A minibinder for the immunity protein Imm1

The target, Imm1 from Actinomycetes: MSREPVLRATSESGDVILDPSEDALFMMFEDLEAGDSTYLIVESLTDATGQTYAQSARNDDGTYIVEYRDGRPDRHFGADAQDMRTAHSLIAGWACEIPGWREDVTWRPVSF

The starting binder, 76 residues long: MPSKKVRKVVEEGYKIAKKRAEKHPKKFPIANPHEFALEMEKLMEGLSEEEKKEARKILRKKIKKLKKEIRKALAQ

Co-folded model of the target and the binder:
């Protein structure tokens, strides 16, 4: 039996990718850049509460909002990425556990 | 021409999007995409995959128009 997926990426279009690669995430960011999608979300499936995820959306000026939630609603952080490649690096770093994503930008608390 | 089911989902989804945009007008029109996506999944539970695609397409156009209106209002 295959291993159960640990990540689920979704977009505004309703497309779902289980255990996305860095390249699959980059393709989702290309959809944001082209204006074909408004946001993308990567969710941890090992957290049954649904409170562990990362997400991004493109602003009108070409910058990107990047956010992650670290297990609880009051542990929600955001940053602005200057371009698609930076936003992709942060989301892929979070998703694939590539060192550097926490330190590469200044994260600020976000509340809703 | 969309079905009654599709029109209802679009109408409810737009109400949700508008409420979020009014609460956080400077953010992208959906301030908390994850929560919005969960709400849309619930609204779409009774739709076929083709109906879901149609609903998302219509809703996306309405949200784009909403975003333009909010940006115009903020610039005044």
């Amino acid at each position: 039996m295959s291993r159960e997926p640990v990540l689920r990426a979704t977009s505004e279009s309703g497309d779902v990718i289980l255990d996305p690669s860095e390249d699959a995430l980059f393709m989702m960011f290309e959809d944001l850049e082209a204006g074909d999608s408004t946001y993308l979300i990567v969710e941890s499936l090992t957290d049954a509460t649904g409170q562990t995820y990362a997400q991004s959306a493109r602003n009108d000026d070409g910058t990107y909002i990047v956010e992650y939630r670290d297990g609880r609603p009051d542990r929600h952080f955001g940053a602005d990425a200057q371009d698609m490649r930076t936003a992709h690096s942060l989301i892929a770093g979070w998703a694939c556990e590539i060192p550097g994503w926490r330190e590469d930008v200044t994260w600020r608390p976000v509340s809703f | 021409m969309p079905s009654k089911k599709v029109r209802k989902v679009v109408e409810e989804g737009y109400k949700i999007a508008k409420k979020r945009a009014e609460k956080h007008p400077k953010k992208f029109p959906i301030a908390n995409p994850h929560e919005f996506a969960l709400e849309m999944e619930k609204l779409m539970e009774g739709l076929s995959e083709e109906e879901k695609k149609e609903a998302r397409k219509i809703l996306r156009k309405k949200i784009k128009k909403l975003k333009k209106e909010i940006r115009k209002a903020l610039a005044q």

The site spans target strands bearing Ile41, Tyr53 and Gln55, and loops bearing Glu12, Tyr39, Asp60 and Phe112. The binder meets it with helices 2 and 3 and the loop before helix 2. All structures and binding effects here are model predictions, so experiments might show something different. Each trial modifies the template, meaning the best design so far.

1. Q: Say we engineer R71E into the binder. Gain, loss, or no real change in predicted binding? A: Gain. Arg71, on helix 3, forms a salt bridge with the target's Asp60, whereas Glu71 puts a like charge beside it. These contacts do not explain the improvement. R71E joins the template.

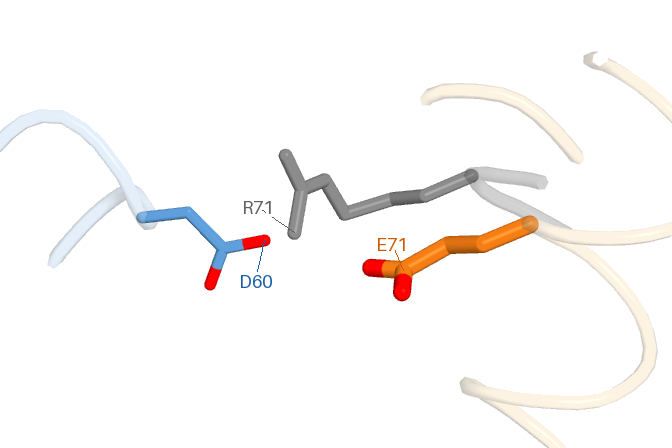
R71E beside target Asp60, with the old side chain gray, the new one orange and target residues blue. Only one of the repeated predictions is pictured each time, with dashes for its possible hydrogen bonds; the description keeps to bonds found in a majority of the models.

2. Q: Would you expect P33L to help this binder engage the target? A: No, it should hinder engagement. Leu33, in helix 2, still meets the target's Tyr39, Ile41 and Gln55. However, binder His34 loses its backbone hydrogen bond to Gln55, and binder Phe36 leaves Tyr39. Proline's rigid ring may position these neighbors.

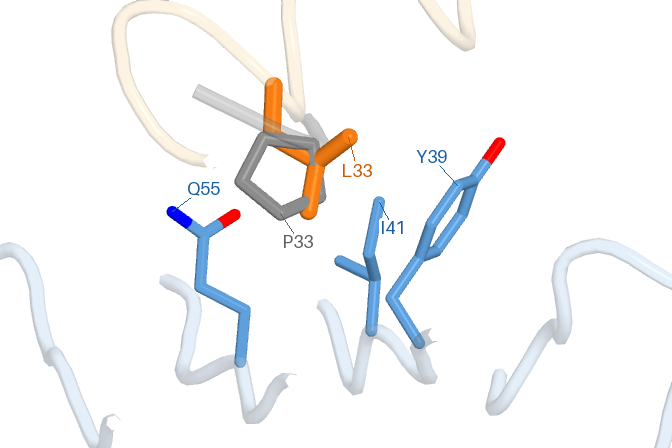
P33L with target Tyr39, Ile41 and Gln55.

3. Q: Would you keep the F36D variant or drop it? A: Drop it; predicted binding suffers greatly. Phe36, on helix 2, rests against the target's Tyr39, which Asp36 only grazes. A small, charged group is probably a poor substitute for an aromatic surface.

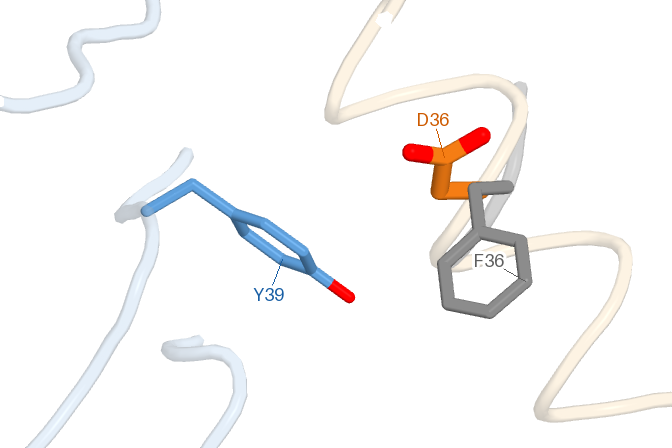
F36D with target Tyr39.

4. Q: After R60E, how well does this binder bind? A: Probably far less well than before, and the model finds no reliable pose. Arg60, on helix 3, forms a salt bridge with the target's Glu12, lies against its Asp36 and hydrogen-bonds to its Gly35 backbone. This acidic patch likely repels glutamate.

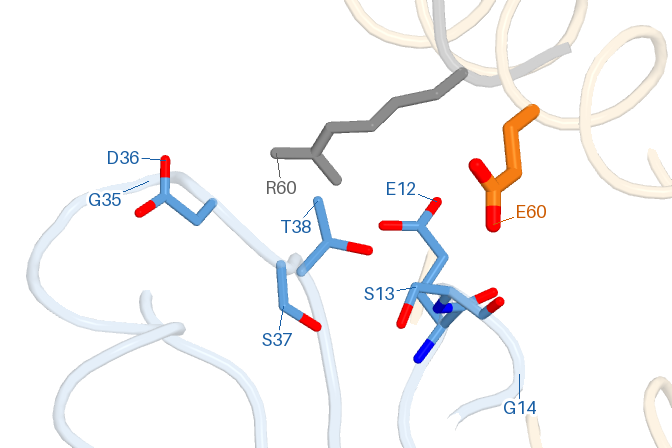
R60E with target residues including Glu12, Gly35 and Asp36.

5. Q: What's the predicted binding outcome of H34L+F36L? A: A large reduction, leaving the binder's placement uncertain. These helix 2 replacements remove both the His34 ring from the target's Ile41 and Tyr53 and the Phe36 ring from its Tyr39. Either loss could be responsible.

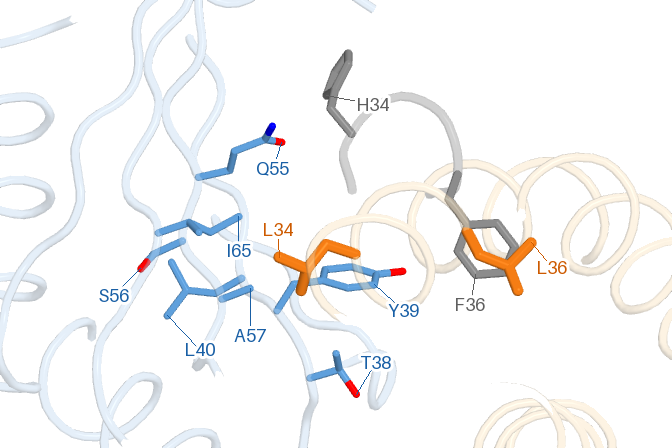
H34L+F36L laid onto the earlier design's pose, with target residues including Tyr39 and Gln55.

6. Q: Is predicted binding worse or better with N32H+F36L? A: Much worse, again without a dependable pose. In the template, loop residue Asn32 touches the target's Phe112. F36L is shared with trial 5, which casts suspicion on it without isolating its effect.

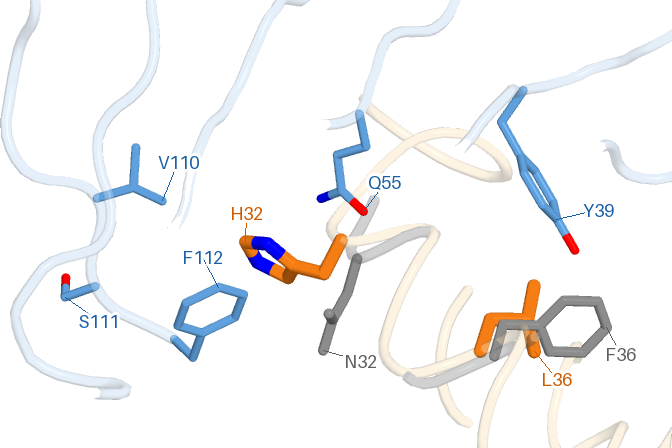
N32H+F36L with target residues including Tyr39, Gln55 and Phe112.

7. Q: Say we introduce E71Q. Gain, loss, or no real change in predicted binding? A: No real change. Neutral Gln71 removes the like-charge pairing and only brushes the target's Asp60. Trial 1's gain may therefore owe more to removing arginine than to adding an acid. The template keeps Glu71.

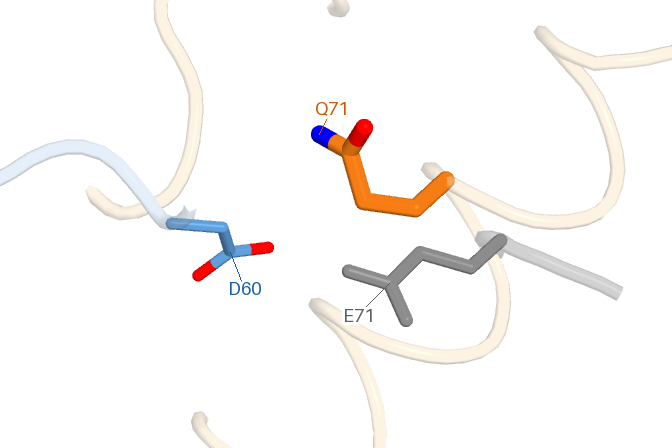
E71Q with target Asp60.

8. Q: Would you expect P33T to help engagement? A: No, it should hinder it severely, and no convincing pose emerges. Threonine puts a polar, branched side chain where proline fits against the target's Tyr39, Ile41 and Gln55. As with leucine, losing the ring may unsettle this end of helix 2.

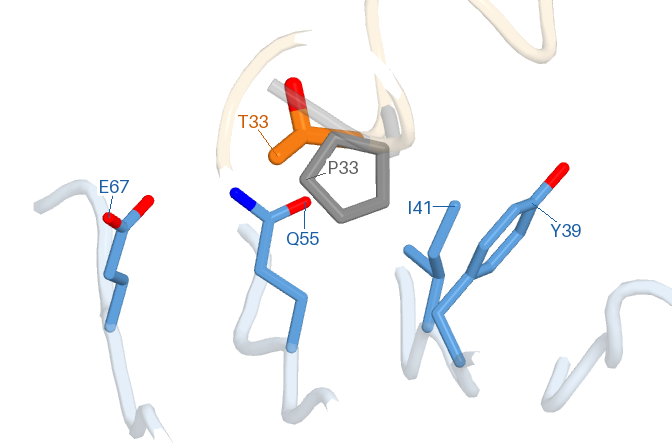
P33T with target Tyr39, Ile41, Gln55 and Glu67.

9. Q: Would you keep K27R+H34R or drop it? A: Keep it; predicted binding improves. In the loop, Lys27 scarcely reaches the target's Ile65, while Arg27 forms a salt bridge with its Glu67 and lies against its Phe112. Arg34 retains histidine's contacts with the target's Ile41, Tyr53 and Gln55, adding a salt bridge to Glu43 and a hydrogen bond to the Gly50 backbone. Arginine's reach and charge plausibly suit both spots, though their contributions cannot be separated. Both enter the template.

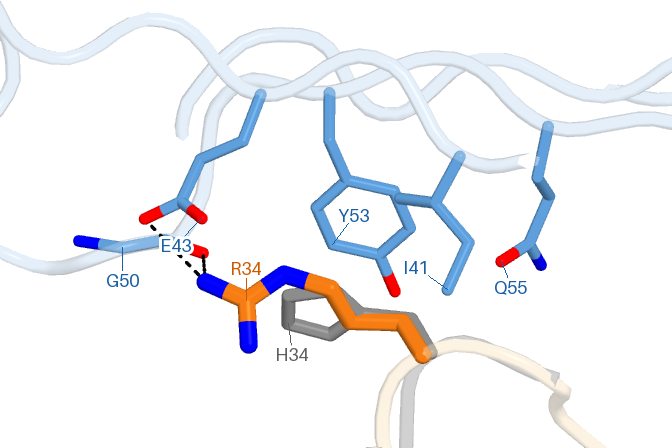
H34R with target Ile41, Glu43, Gly50, Tyr53 and Gln55.

10. Q: After E35Y, how well does this binder bind? A: Probably far less well, with no trustworthy pose. Glu35, on helix 2, has only marginal contact with the target's Arg69, so lost contacts hardly explain the drop. Tyrosine's bulk or the missing negative charge may matter.

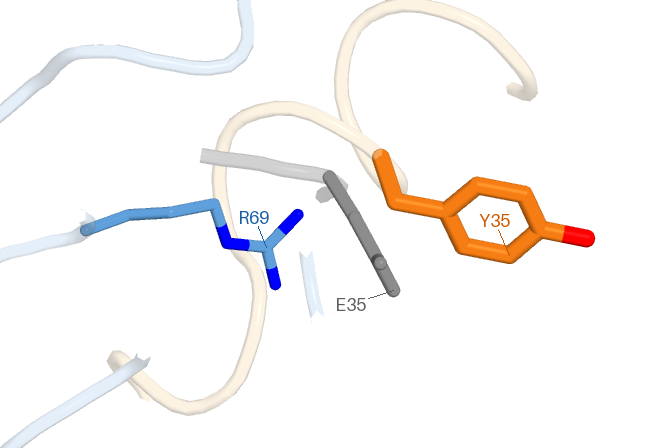
E35Y with target Arg69.

11. Q: What's the predicted outcome of N32Y? A: A reduction in binding. In the current template, Asn32 hydrogen-bonds to the target's Tyr53 and Gln55 and touches its Phe112. Tyr32 holds no lasting contact, and the binder shifts: its Arg20 and Lys23 meet Phe112 in place of its His24 and Arg27. The ring is probably too large for this polar niche.

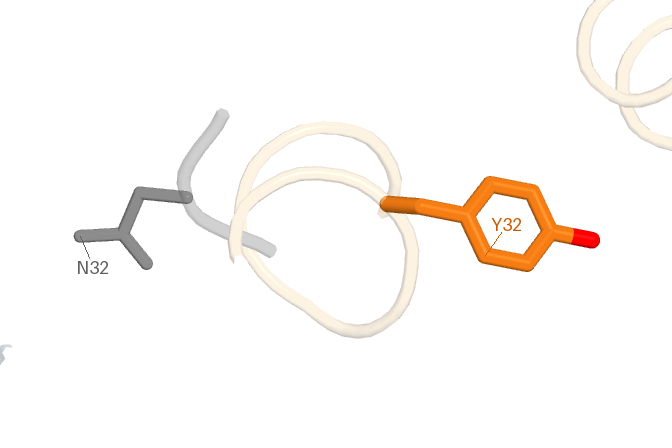
N32Y, with the old binder laid onto the new pose and no target residue near enough to draw.

12. Q: Is predicted binding worse or better with R34F+E35D? A: Much worse. Phe34 still lies against the target's Ile41 and Tyr53 but cannot form the Glu43 salt bridge or the Gly50 hydrogen bond. The shorter Asp35 loses the faint contact with target Arg69. Losing arginine's polar interactions is a plausible cause, but E35D may contribute.

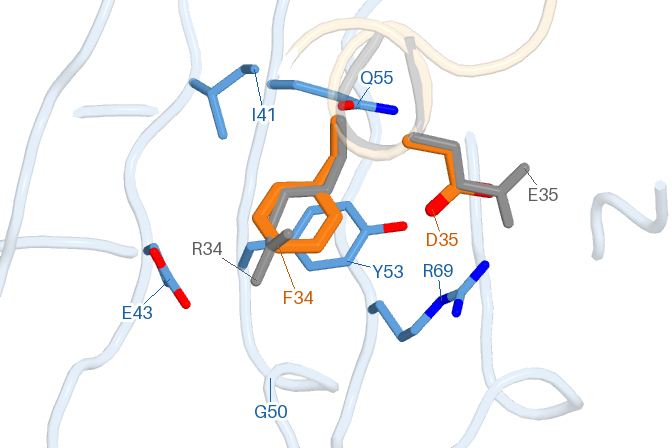
R34F+E35D with target residues including Glu43, Gly50, Tyr53 and Arg69.

13. Q: Say we engineer in F28L+R60D. Gain, loss, or no real change in predicted binding? A: A large loss. In the loop, Leu28 gives up phenylalanine's contacts with the target's Ala57 and Ile65. On helix 3, Asp60 turns the salt bridge with target Glu12 into a like-charge encounter, echoing trial 4.

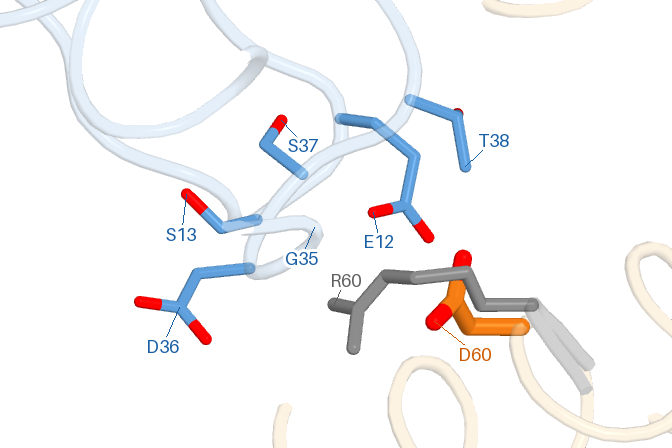
R60D with target residues including Glu12, Gly35 and Asp36.

14. Q: Would you expect F28L alone to help engagement? A: Yes, it should help. Here Leu28 keeps contact with the target's Ile65 but not its Ala57, and binder Pro33 leaves target Ile41. Reduced contact does not explain the gain, though the smaller side chain may fit more easily. This result points to R60D as the cause of trial 13's loss. F28L joins the template.

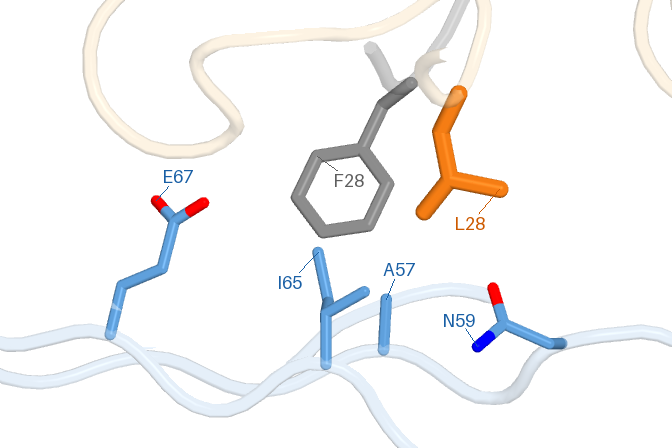
F28L with target Ala57, Asn59, Ile65 and Glu67.

15. Q: Would you keep A37S or drop it? A: Either way; predicted binding doesn't shift appreciably. Both small residues sit against the target's Tyr39 from helix 2, and serine's hydroxyl finds no new partner. The template keeps Ala37.

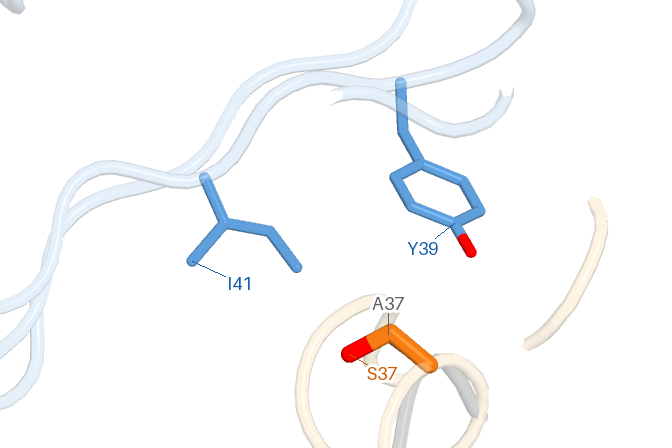
A37S with target Tyr39 and Ile41.

16. Q: After N32D, how well does this binder bind? A: Probably less well than before. Asp32 preserves hydrogen bonding to the target's Tyr53 and Gln55 and gains a salt bridge with its Arg69, but also sits near its Glu67. That repulsion, or the cost of shielding a charge from water, may outweigh the new bridge.

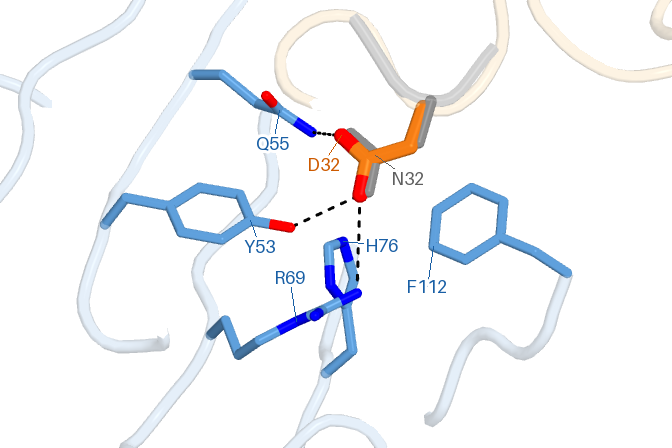
N32D with target residues including Tyr53, Gln55, Arg69 and Phe112.

17. Q: What's the predicted binding outcome of Y14L+A37S? A: No meaningful shift. Position 14, on helix 1, has no persistent target contact as either residue, and Ser37 again touches the target's Tyr39. Neither replacement is carried forward.

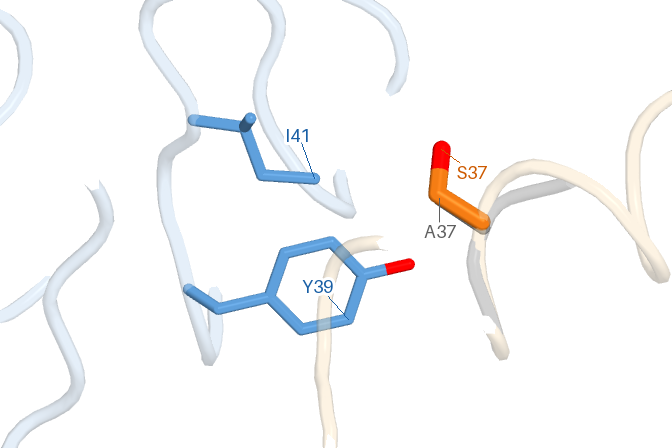
A37S with target Tyr39 and Ile41.

The best design overall carries K27R+F28L+H34R+R71E. It has a confidently modelled interface and is predicted to bind far better than the starting binder.

Its sequence: MPSKKVRKVVEEGYKIAKKRAEKHPKRLPIANPREFALEMEKLMEGLSEEEKKEARKILRKKIKKLKKEIEKALAQ

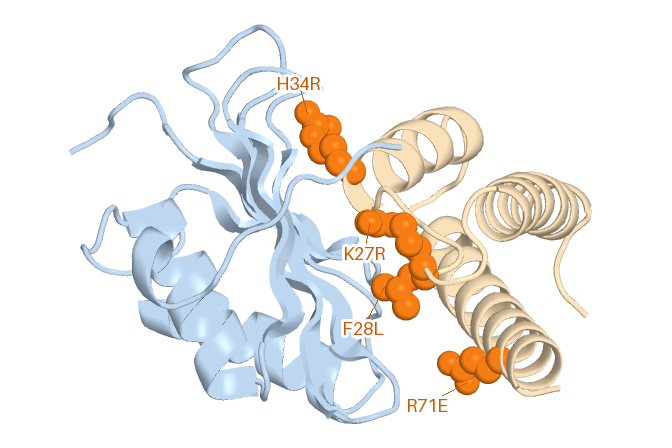
The final complex, with the target pale blue, the binder pale orange and side chains that differ from the start as orange spheres.

What does this target want? The predictions favor positive charge facing its acids: binder Arg60 at Glu12 and, tested as a pair, binder Arg27 at Glu67 and Arg34 at Glu43. They favor a compact, neutral amide at binder position 32 for the target's Tyr53 and Gln55, proline at 33 and an aromatic ring at 36 against its Tyr39, and leucine over phenylalanine at 28 beside its Ile65. Binder position 37 accepts alanine or serine, and Glu35 is best left alone.

The predictions disfavor acids at binder positions 32, 36 and 60, tyrosine at 32 or 35, and leucine or threonine at 33. At 71 they favor glutamate or glutamine over arginine, even though arginine forms a salt bridge there.